# Reading an Antibody Interface on the Bacterial Translation Initiation Inhibitor

The target is the bacterial translation initiation inhibitor: MKPKSIHTPNAPQAIGPYSQAICFGDLIFTSGSIALQANGEFVQGGIKEQSEQVMQNLQAVLEASGSGLEYVLKTTCFLADMGDFAVFNEIYAKAFGTHKPARSTIAVKSLPKDALVEVEVIATKKVDSSS

The starting antibody, with heavy chain HC and light chain LC each numbered sequentially: VH: EVQLQESGPSLVKPSQTLSLTCSVTGDSVSSIRLSWIRKFPGNKLEYMGYINTGGSTLYHPSLKSRISITRDTSKNQHYLQLSSVTTEDTATYYCANLRKNYWGEGTLVTVSA VL: DIVLTQSPATLSVTPGDSVSLSCRASQSISTQLHWYQQKSHESPRLLIKYAKTLQSGIPSRFSGSGSGTDFTLSINSVETEDFGMYFCQQYYDALYTFGGGTKLEIK

The two are predicted to dock like this:
């Protein structure tokens, strides 16, 4: 069984040697998302606006993968500065609602395009009631 | 060590365009966000805007019709242009990367007839 | 945009006094507030990030507190080198703004 690449026009296009996500069986592995819009423009905002866009991008990629935020198993969150954690965490919590994936959060030296936040997830596909 | 240095004319006449250069050493202009900030007589600071690493800009709404922030990667420089200046634009102008806390020394620009 | 109101505008003290400088935001900015010092003919110097995180090389007599809309910079036992301007700056949204400043001057 070969891994399957995922593509959707509803999230930022891959502009390098990566896929928006890779599916293998029921598992979905997303690329890290920064605050790019689907049209390729970077969000002109602070940590609140960038976090909101990141979560929207992940939702779009997961939906195209037959999944959703409620099926996320693990998140890995990269911040340009840990001082942004409280605002990031508020937006993260709203996006997941009552779902609480496993999580790692770290501060890094820098992120692509001078982003404040990047998030990647591992998820499972939705349960198909027709099976 | 990253260093930022502002340069340009110290005197500009009303209605002209103020043009300043920020020279960067120790880093590439394509890998840092550059902000312009000015300090008025009376010690008030105004954030004017930035250019990000991808070349996109954000400008203070009160300046949006008059301001341009650009860069030249071959010279490793950023530029500020402020058109149609008045005496109210007299200030010390700084270039800075606020996230990494780098500030230039500042340059005083006086607008007078 | 987010307005930061600093008070008092001027604070005259004798070296050795302890002081508190106020910064009030027009909306909640969580802990996204930085404090700068600026002496005459110098660039601003970052003192405190994210309301309370003291920066490397800044004396421990400086401290910050607050969240939401009300923030305080405290200086315990002011020294002669501390006189100058103090600014708060919000780091909550991309259009950063500065407070109007507090001048700390010798009495």
């Amino acid at each position: 069984m070969k891994p399957k690449s995922i593509h959707t026009p509803n999230a930022p296009q891959a502009i390098g040697p990566y896929s928006q996500a890779i599916c293998f069986g029921d598992l979905i592995f997303t690329s890290g998302s920064i605050a790019l819009q689907a049209n390729g423009e970077f969000v002109q905002g602070g940590i609140k606006e960038q976090s909101e866009q990141v979560m929207q991008n992940l939702q779009a990629v997961l939906e195209a993968s037959g999944s959703g935020l409620e099926y996320v198993l693990k998140t890995t969150c990269f911040l340009a500065d840990m001082g942004d954690f409280a605002v990031f965490n508020e937006i993260y919590a709203k996006a997941f609602g009552t779902h609480k994936p496993a999580r790692s959060t770290i501060a890094v030296k820098s992120l692509p395009k001078d982003a404040l936040v990047e998030v990647e997830v591992i998820a499972t596909k939705k349960v198909d009631s027709s099976s | 060590e990253v260093q930022l240095q502002e340069s340009g004319p110290s005197l500009v006449k009303p209605s002209q365009t103020l043009s300043l250069t920020c020279s960067v050493t120790g880093d590439s202009v394509s890998s840092i966000r550059l902000s312009w900030i000015r300090k008025f007589p009376g010690n008030k600071l105004e954030y004017m805007g930035y250019i990000n690493t991808g070349g996109s800009t954000l400008y203070h709404p009160s300046l949006k019709s008059r301001i341009s922030i650009t860069r030249d990667t071959s010279k490793n420089q950023h530029y500020l242009q402020l058109s149609s200046v008045t005496t109210e634009d007299t200030a010390t102008y700084y270039c800075a990367n606020l996230r990494k806390n780098y500030w230039g020394e500042g340059t005083l620009v006086t607008v007078s007839a | 945009d987010i307005v930061l109101t600093q008070s008092p505008a001027t604070l005259s003290v004798t070296p050795g006094d302890s002081v508190s400088l106020s910064c009030r935001a027009s909306q909640s900015i969580s802990t996204q507030l930085h404090w700068y010092q600026q002496k005459s003919h110098e660039s601003p110097r970052l003192l405190i990030k994210y309301a309370k995180t003291l920066q490397s090389g800044i004396p421990s007599r400086f401290s910050g507190s607050g969240s939401g809309t009300d923030f305080t910079l405290s200086i315990n036992s002011v020294e002669t080198e501390d006189f100058g301007m103090y600014f708060c700056q919000q780091y909550y949204d991309a259009l950063y703004t500065f407070g109007g400043g507090t001048k700390l001057e010798i009495k």

Take every effect on binding below as a prediction drawn from modelled structures; neither structures nor outcomes have been measured.

## CDR-H2 and CDR-L2 against the target's loops

Would you tell me whether a variant with HC T57→R and LC Y50→W binds more tightly or more loosely than the starting design? In CDR-H2, T57 only grazes the target's Q44. In CDR-L2, Y50 rests against D81 and G83.

Prediction: more loosely, so the starting design remains the best design so far. The model cannot place the altered complex with confidence, so there are no new contacts to reason from, and the two mutations share the blame.

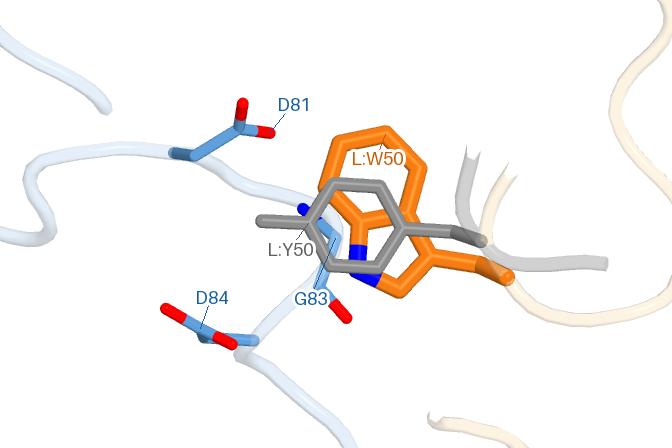
Close-up of LC Y50→W with target residues D81, G83 and D84; the old side chain is gray, the new one orange and the target blue. Each close-up shows one of several predicted models, with close polar atoms joined by dashes; a bond that most other predictions lack is treated as absent in the text.

Predict the consequence of HC T53→K with HC S56→P for target engagement. Both sit in CDR-H2. T53 hydrogen-bonds to the backbone of K113 and leans on D114, while S56 lightly brushes E41 and Q44.

Prediction: weaker engagement, and neither mutation is kept. Again the placement is unreliable. Lysine's positive charge would sit near both K113, which repels it, and D114, which attracts it, so charge alone does not settle the matter.

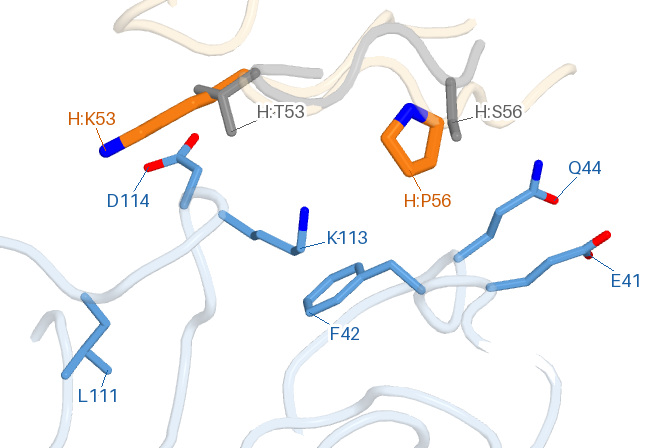
Close-up of HC T53→K and HC S56→P with target residues E41, F42, Q44, L111, K113 and D114.

Would HC S56→Q hurt the binder's grip on the target? This is the same CDR-H2 serine, with its slight touch on E41 and Q44, now changed alone.

Prediction: no, it improves the grip, and Q56 joins the best design so far. Q56 hydrogen-bonds to E41 and to the backbone of F42, and lies against F42. The likely reason is that glutamine is longer than serine and still polar, so it reaches partners serine misses. Elsewhere, LC Y92 loses its contact with K48, and LC D93 ends up close to E49, a like charge.

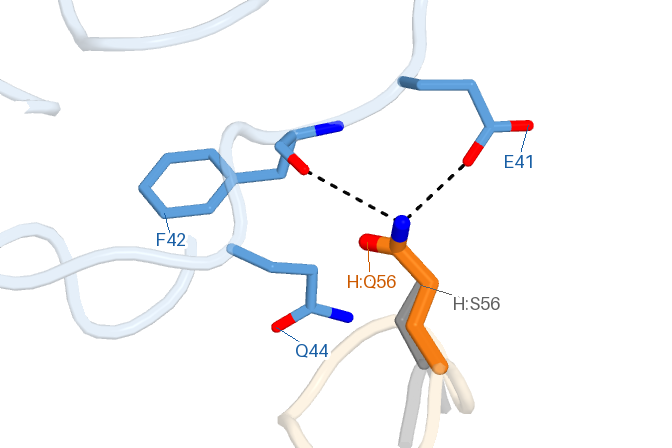
Close-up of HC S56→Q with target residues E41, F42 and Q44.

I need a binder at least as good as the best design so far. Does the variant with HC I32→R and HC G54→M clear that bar? I32, in CDR-H1, and G54, in CDR-H2, both lack steady contact with the target.

Prediction: yes, and it surpasses it; both mutations are carried forward. M54 now nestles against L36, F42 and K113, whereas R32 merely grazes D114. HC K100 also gains a hydrogen bond to the backbone of K109. Methionine plausibly helps by offering a nonpolar side chain to L36 and F42 where glycine has none, but the round does not separate it from R32.

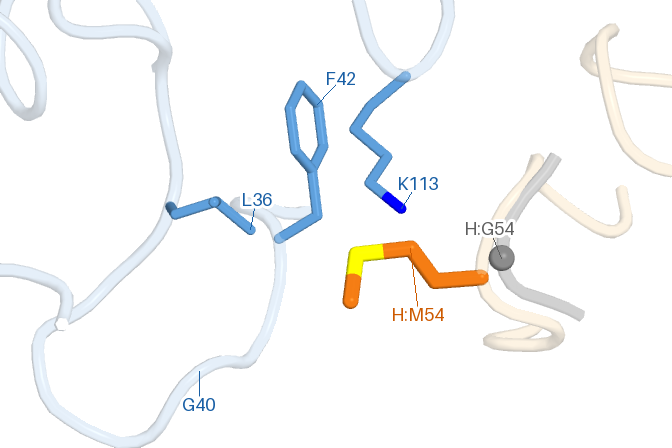
Close-up of HC G54→M with target residues L36, G40, F42 and K113.

## CDR-H3 and the light-chain loops

Would LC T31→I together with LC Y91→E help or hurt the interaction? T31, in CDR-L1, skims G83; Y91, in CDR-L3, makes only slight contact with D84 and L116.

Prediction: neither, really. The best design so far stays unchanged. I31 still skims G83, and E91 has no steady contact. The larger shift is in HC R99 of CDR-H3, which trades its contacts with D114 for a salt bridge with D84. Perhaps one acidic partner makes up for the other.

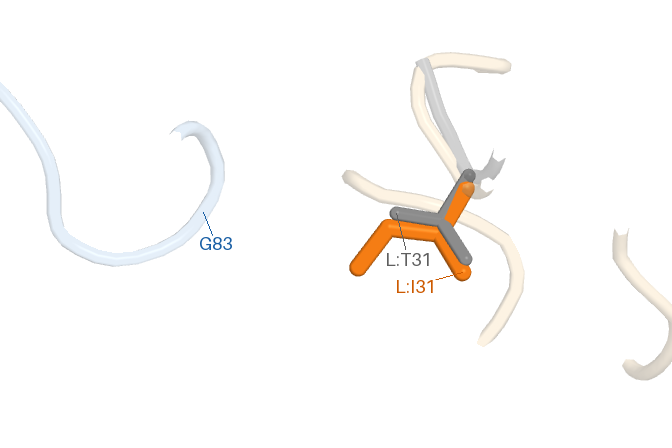
Close-up of LC T31→I with target residue G83.

Should HC R99→Y and LC Y50→A go into the affinity-maturation round? R99 forms a salt bridge with D114, hydrogen-bonds to its backbone, and lies against D114 and L116. Y50 rests against D81, G83 and D84, with a hydrogen bond to D84.

Prediction: no; the pair seems to undermine binding, and it is dropped. Y99 is far from idle: it touches A80, D81 and L116 and hydrogen-bonds to D84 and to the backbone of D81. A50, however, only grazes G83. One inference is that tyrosine's new contacts do not replace arginine's positive charge opposite D114, though the loss at Y50 may matter as much.

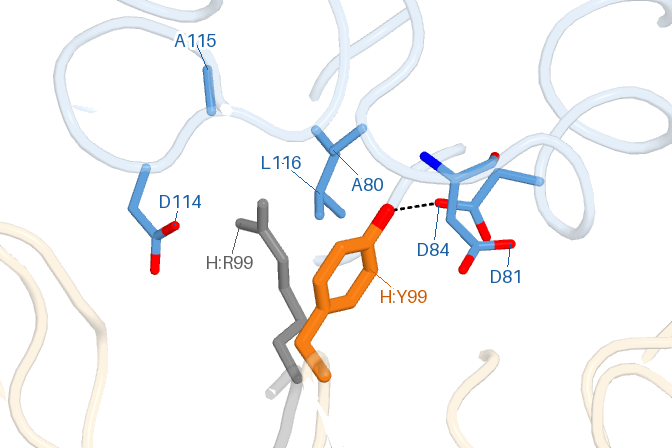
Close-up of HC R99→Y with target residues A80, D81, D84, D114, A115 and L116.

Does a variant with HC Y50→F and HC R99→T bind more tightly or more loosely than the best design so far? HC Y50, in CDR-H2, hydrogen-bonds to Q44. R99 has the D114 and L116 contacts just described.

Prediction: more loosely, and the best design so far stands. F50 still lies against Q44 but, lacking tyrosine's hydroxyl, cannot keep the hydrogen bond. T99 has no steady contact, and HC Q56 comes away from F42. The round cannot say which mutation costs more.

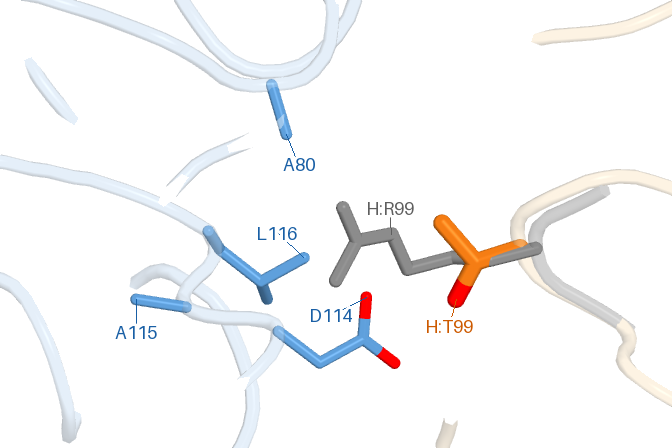
Close-up of HC R99→T with target residues A80, D114, A115 and L116.

Predict the consequence of LC Y92→F for target engagement. Y92, in CDR-L3, rests against K48 and V87, and this mutation comes alone.

Prediction: probably no change, so Y92 stays in the best design so far. F92 keeps both contacts, although HC K100 loses its hydrogen bond to the backbone of K109. The aromatic ring probably does most of the work here, with the hydroxyl dispensable.

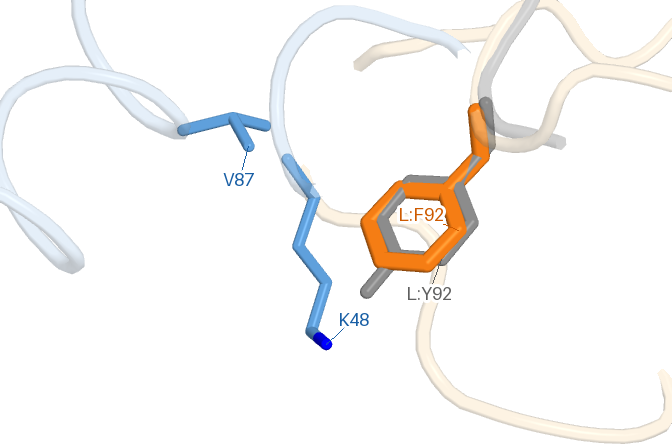
Close-up of LC Y92→F with target residues K48 and V87.

## Both chains across Q44, G45 and D114

Would HC R33→I, HC Y50→I, HC L58→Y and LC T31→K together hurt the grip on the target? R33, in CDR-H1, uses its backbone to hydrogen-bond to D114. Y50 hydrogen-bonds to Q44, L58 in CDR-H2 skims Q44, and T31 skims G83.

Prediction: yes, it weakens binding by a large margin, and all four are discarded. I33 grazes D114, and the other three new residues have no steady contact. HC T53, T57 and K100 lose contacts too. Isoleucine's nonpolar side chain cannot hydrogen-bond to Q44 as tyrosine does, which may contribute, but four mutations share this result.

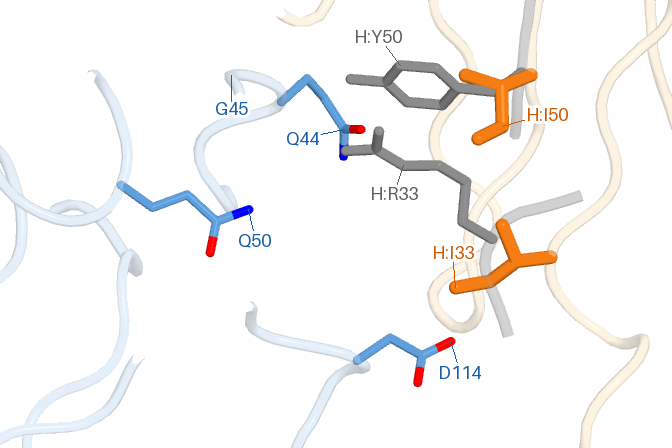
Close-up of HC R33→I and HC Y50→I with target residues Q44, G45, Q50 and D114.

I need a binder at least as good as the best design so far. Do HC R99→A and LC A94→Q clear that bar? R99 holds its D114 and L116 contacts; A94, in CDR-L3, lies against G45.

Prediction: no, the variant falls short and is set aside. Q94 gains ground, touching Q44 and G45 and hydrogen-bonding to the backbone of G45. A99 has no steady contact. The likely cost is the arginine's lost charge, which alanine cannot supply, though the pair was not split.

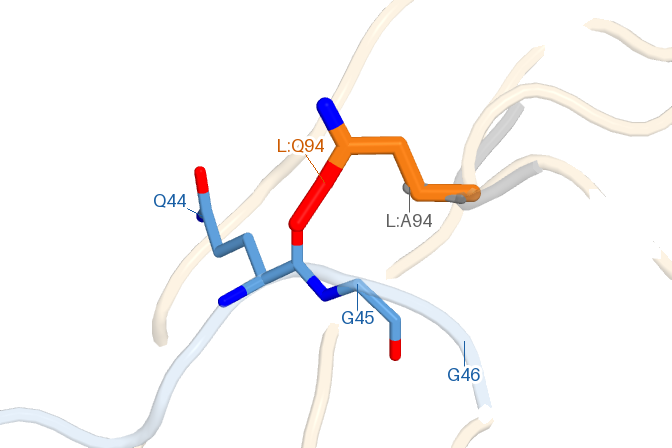
Close-up of LC A94→Q with target residues Q44, G45 and G46.

Would HC N52→Q, HC T53→K, LC Y92→D and LC A94→L help or hurt? N52, in CDR-H2, brushes F42 and Q44. T53 hydrogen-bonds to the backbone of K113 and rests against K113 and D114. Y92 covers K48 and V87, and A94 touches G45.

Prediction: hurt, and badly; the best design so far is untouched. The complex has no trustworthy placement, so contacts cannot explain the drop. Aspartate does lack the aromatic ring that phenylalanine preserves at position 92, but it is only one suspect of four.

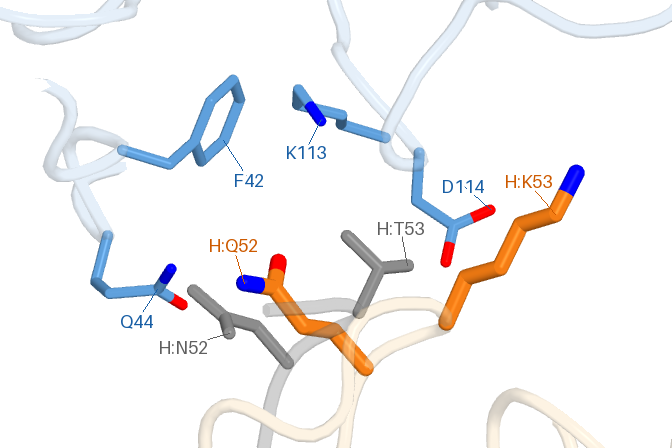
Close-up of HC T53→K and HC N52→Q with target residues F42, Q44, K113 and D114.

Should HC Q56→T and LC Y91→R go into the affinity-maturation round? Q56 lies against E41 and F42 and hydrogen-bonds to the backbone of F42. Y91 makes slight contact with D84 and L116.

Prediction: no; binding seems far weaker, and Q56 and Y91 both remain. T56 shifts to Q44, and R91 finds no steady contact. HC Y50 loses its hydrogen bond to Q44, and HC M54 leaves L36. Threonine is shorter than glutamine and may not reach F42, although R91 could share the blame.

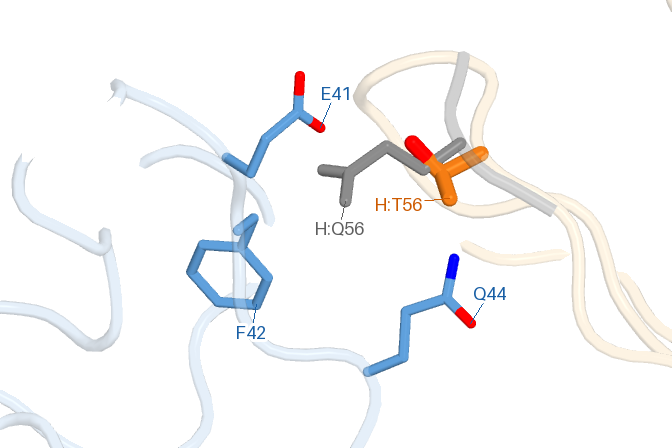
Close-up of HC Q56→T with target residues E41, F42 and Q44.

## CDR-H1, CDR-L2 and the light-chain rim

Does a variant with HC S30→T and HC L34→W bind more tightly or more loosely than the best design so far? Both residues belong to CDR-H1, and neither has steady contact with the target.

Prediction: more tightly, and both mutations are carried forward. T30 and W34 still do not touch the target, so any benefit must be indirect. HC R32 now rests against D114, and HC Y50 lies against Q44 and hydrogen-bonds to the backbone of G45. Meanwhile M54 leaves K113, and R99 loses some of its D114 contacts. The contacts do not show how the mutations cause this.

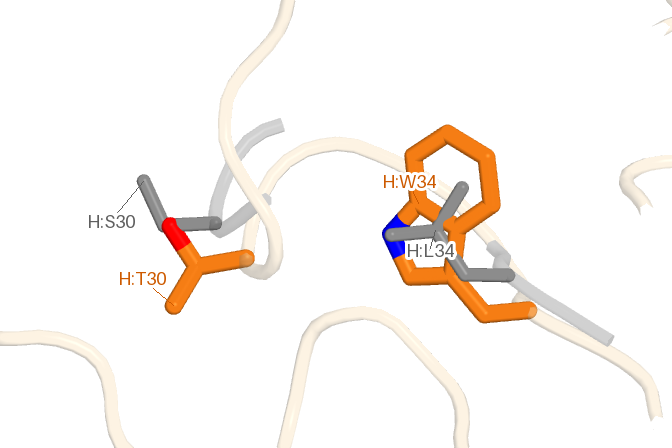
Close-up of HC S30→T and HC L34→W, with no target residue close enough to be drawn.

Predict the consequence of LC Y50→L, alone, for target engagement. Y50 touches D81, G83 and D84 and hydrogen-bonds to D84.

Prediction: much weaker engagement, so Y50 stays. L50 keeps only G83, and HC R32 loses a salt bridge with D114. Leucine has neither an aromatic ring nor a hydroxyl for D84, which probably accounts for much of the loss.

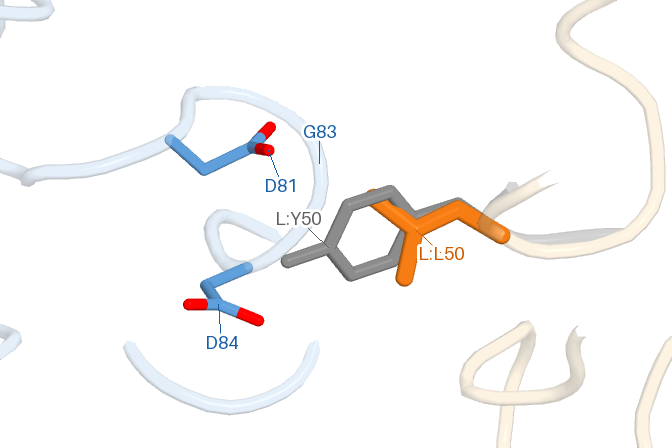
Close-up of LC Y50→L with target residues D81, G83 and D84.

Would HC R33→Y, HC T57→Q, HC L58→H and LC Q32→F hurt the binder's grip? R33 hydrogen-bonds to the backbone of G45, and its own backbone to D114. The backbone of T57 hydrogen-bonds to Q44, which L58 grazes. Q32, in CDR-L1, hydrogen-bonds to D84 and rests against V87.

Prediction: yes, severely, and none of the four is kept. No reliable placement emerges. Phenylalanine's side chain cannot hydrogen-bond to D84, a possible factor, but the share of each mutation is unknown.

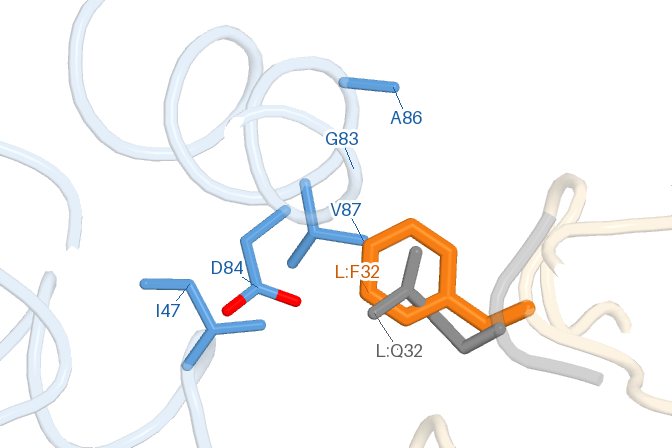
Close-up of LC Q32→F with target residues I47, G83, D84, A86 and V87.

I need a binder at least as good as the best design so far. Does the variant with LC T31→N, Y91→R, D93→T and L95→P clear that bar? T31 skims G83, Y91 slightly touches D84 and L116, D93 is close to E49, and L95, also in CDR-L3, has no steady contact.

Prediction: yes, and it surpasses it; all four are adopted. N31 hydrogen-bonds to the backbone of G83, and T93 to E49. R91 and P95 have no steady contact, while HC R32 and LC A94 lose theirs with D114 and G45. Replacing an acid beside E49 with a neutral polar residue is a plausible gain, though not one isolated here.

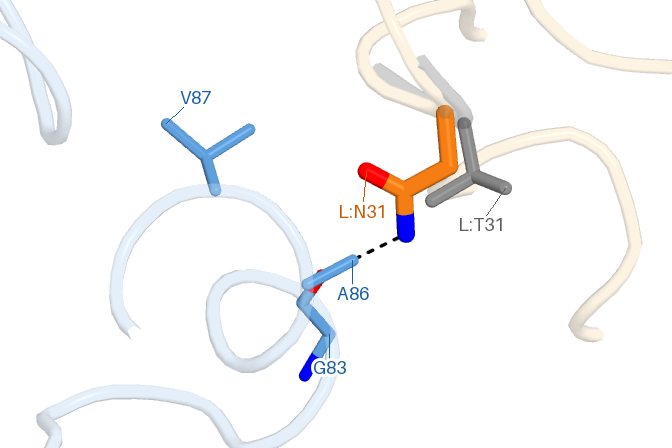
Close-up of LC T31→N with target residues G83, A86 and V87.

This last variant is the best overall, predicted to bind far more strongly than the starting design: VH: EVQLQESGPSLVKPSQTLSLTCSVTGDSVTSRRWSWIRKFPGNKLEYMGYINTMGQTLYHPSLKSRISITRDTSKNQHYLQLSSVTTEDTATYYCANLRKNYWGEGTLVTVSA VL: DIVLTQSPATLSVTPGDSVSLSCRASQSISNQLHWYQQKSHESPRLLIKYAKTLQSGIPSRFSGSGSGTDFTLSINSVETEDFGMYFCQQRYTAPYTFGGGTKLEIK

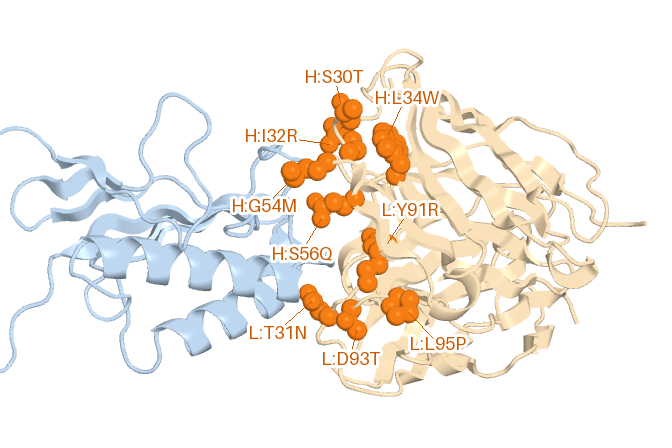
The whole final complex, target pale blue and binder pale orange, with side chains that differ from the start as orange spheres.

## What this target wants from a binder

The predictions favor a CDR-H2 that follows the target's loops closely. Position 56 wants a long, polar side chain: glutamine helps on its own, while proline and threonine appear only in weaker combinations. Position 54 appears to suit a nonpolar side chain against L36 and F42. Tyrosine at HC 50 and threonine at HC 53 are best kept, since their replacements appear only in losing sets.

At HC 99, keep arginine near the acids D114 and D84. Tyrosine, threonine and alanine all accompany weaker predicted binding, though always with a second mutation. HC R33 also looks worth keeping, on similarly shared evidence.

On the light chain, Y50 has the clearest case: leucine alone is predicted to be very costly. Position 92 wants an aromatic ring, with or without the hydroxyl. Q32 offers a polar partner for D84, and K49 pairs with D81 but is never varied. Near E49, a neutral polar residue seems preferable to an acid.

Avoid trading away polar or charged partners for nonpolar ones, and avoid counting contacts as proof: Y99 and Q94 both gain some in designs predicted to be weaker. Finally, residues that never touch the target, such as HC 30 and 34, can still matter.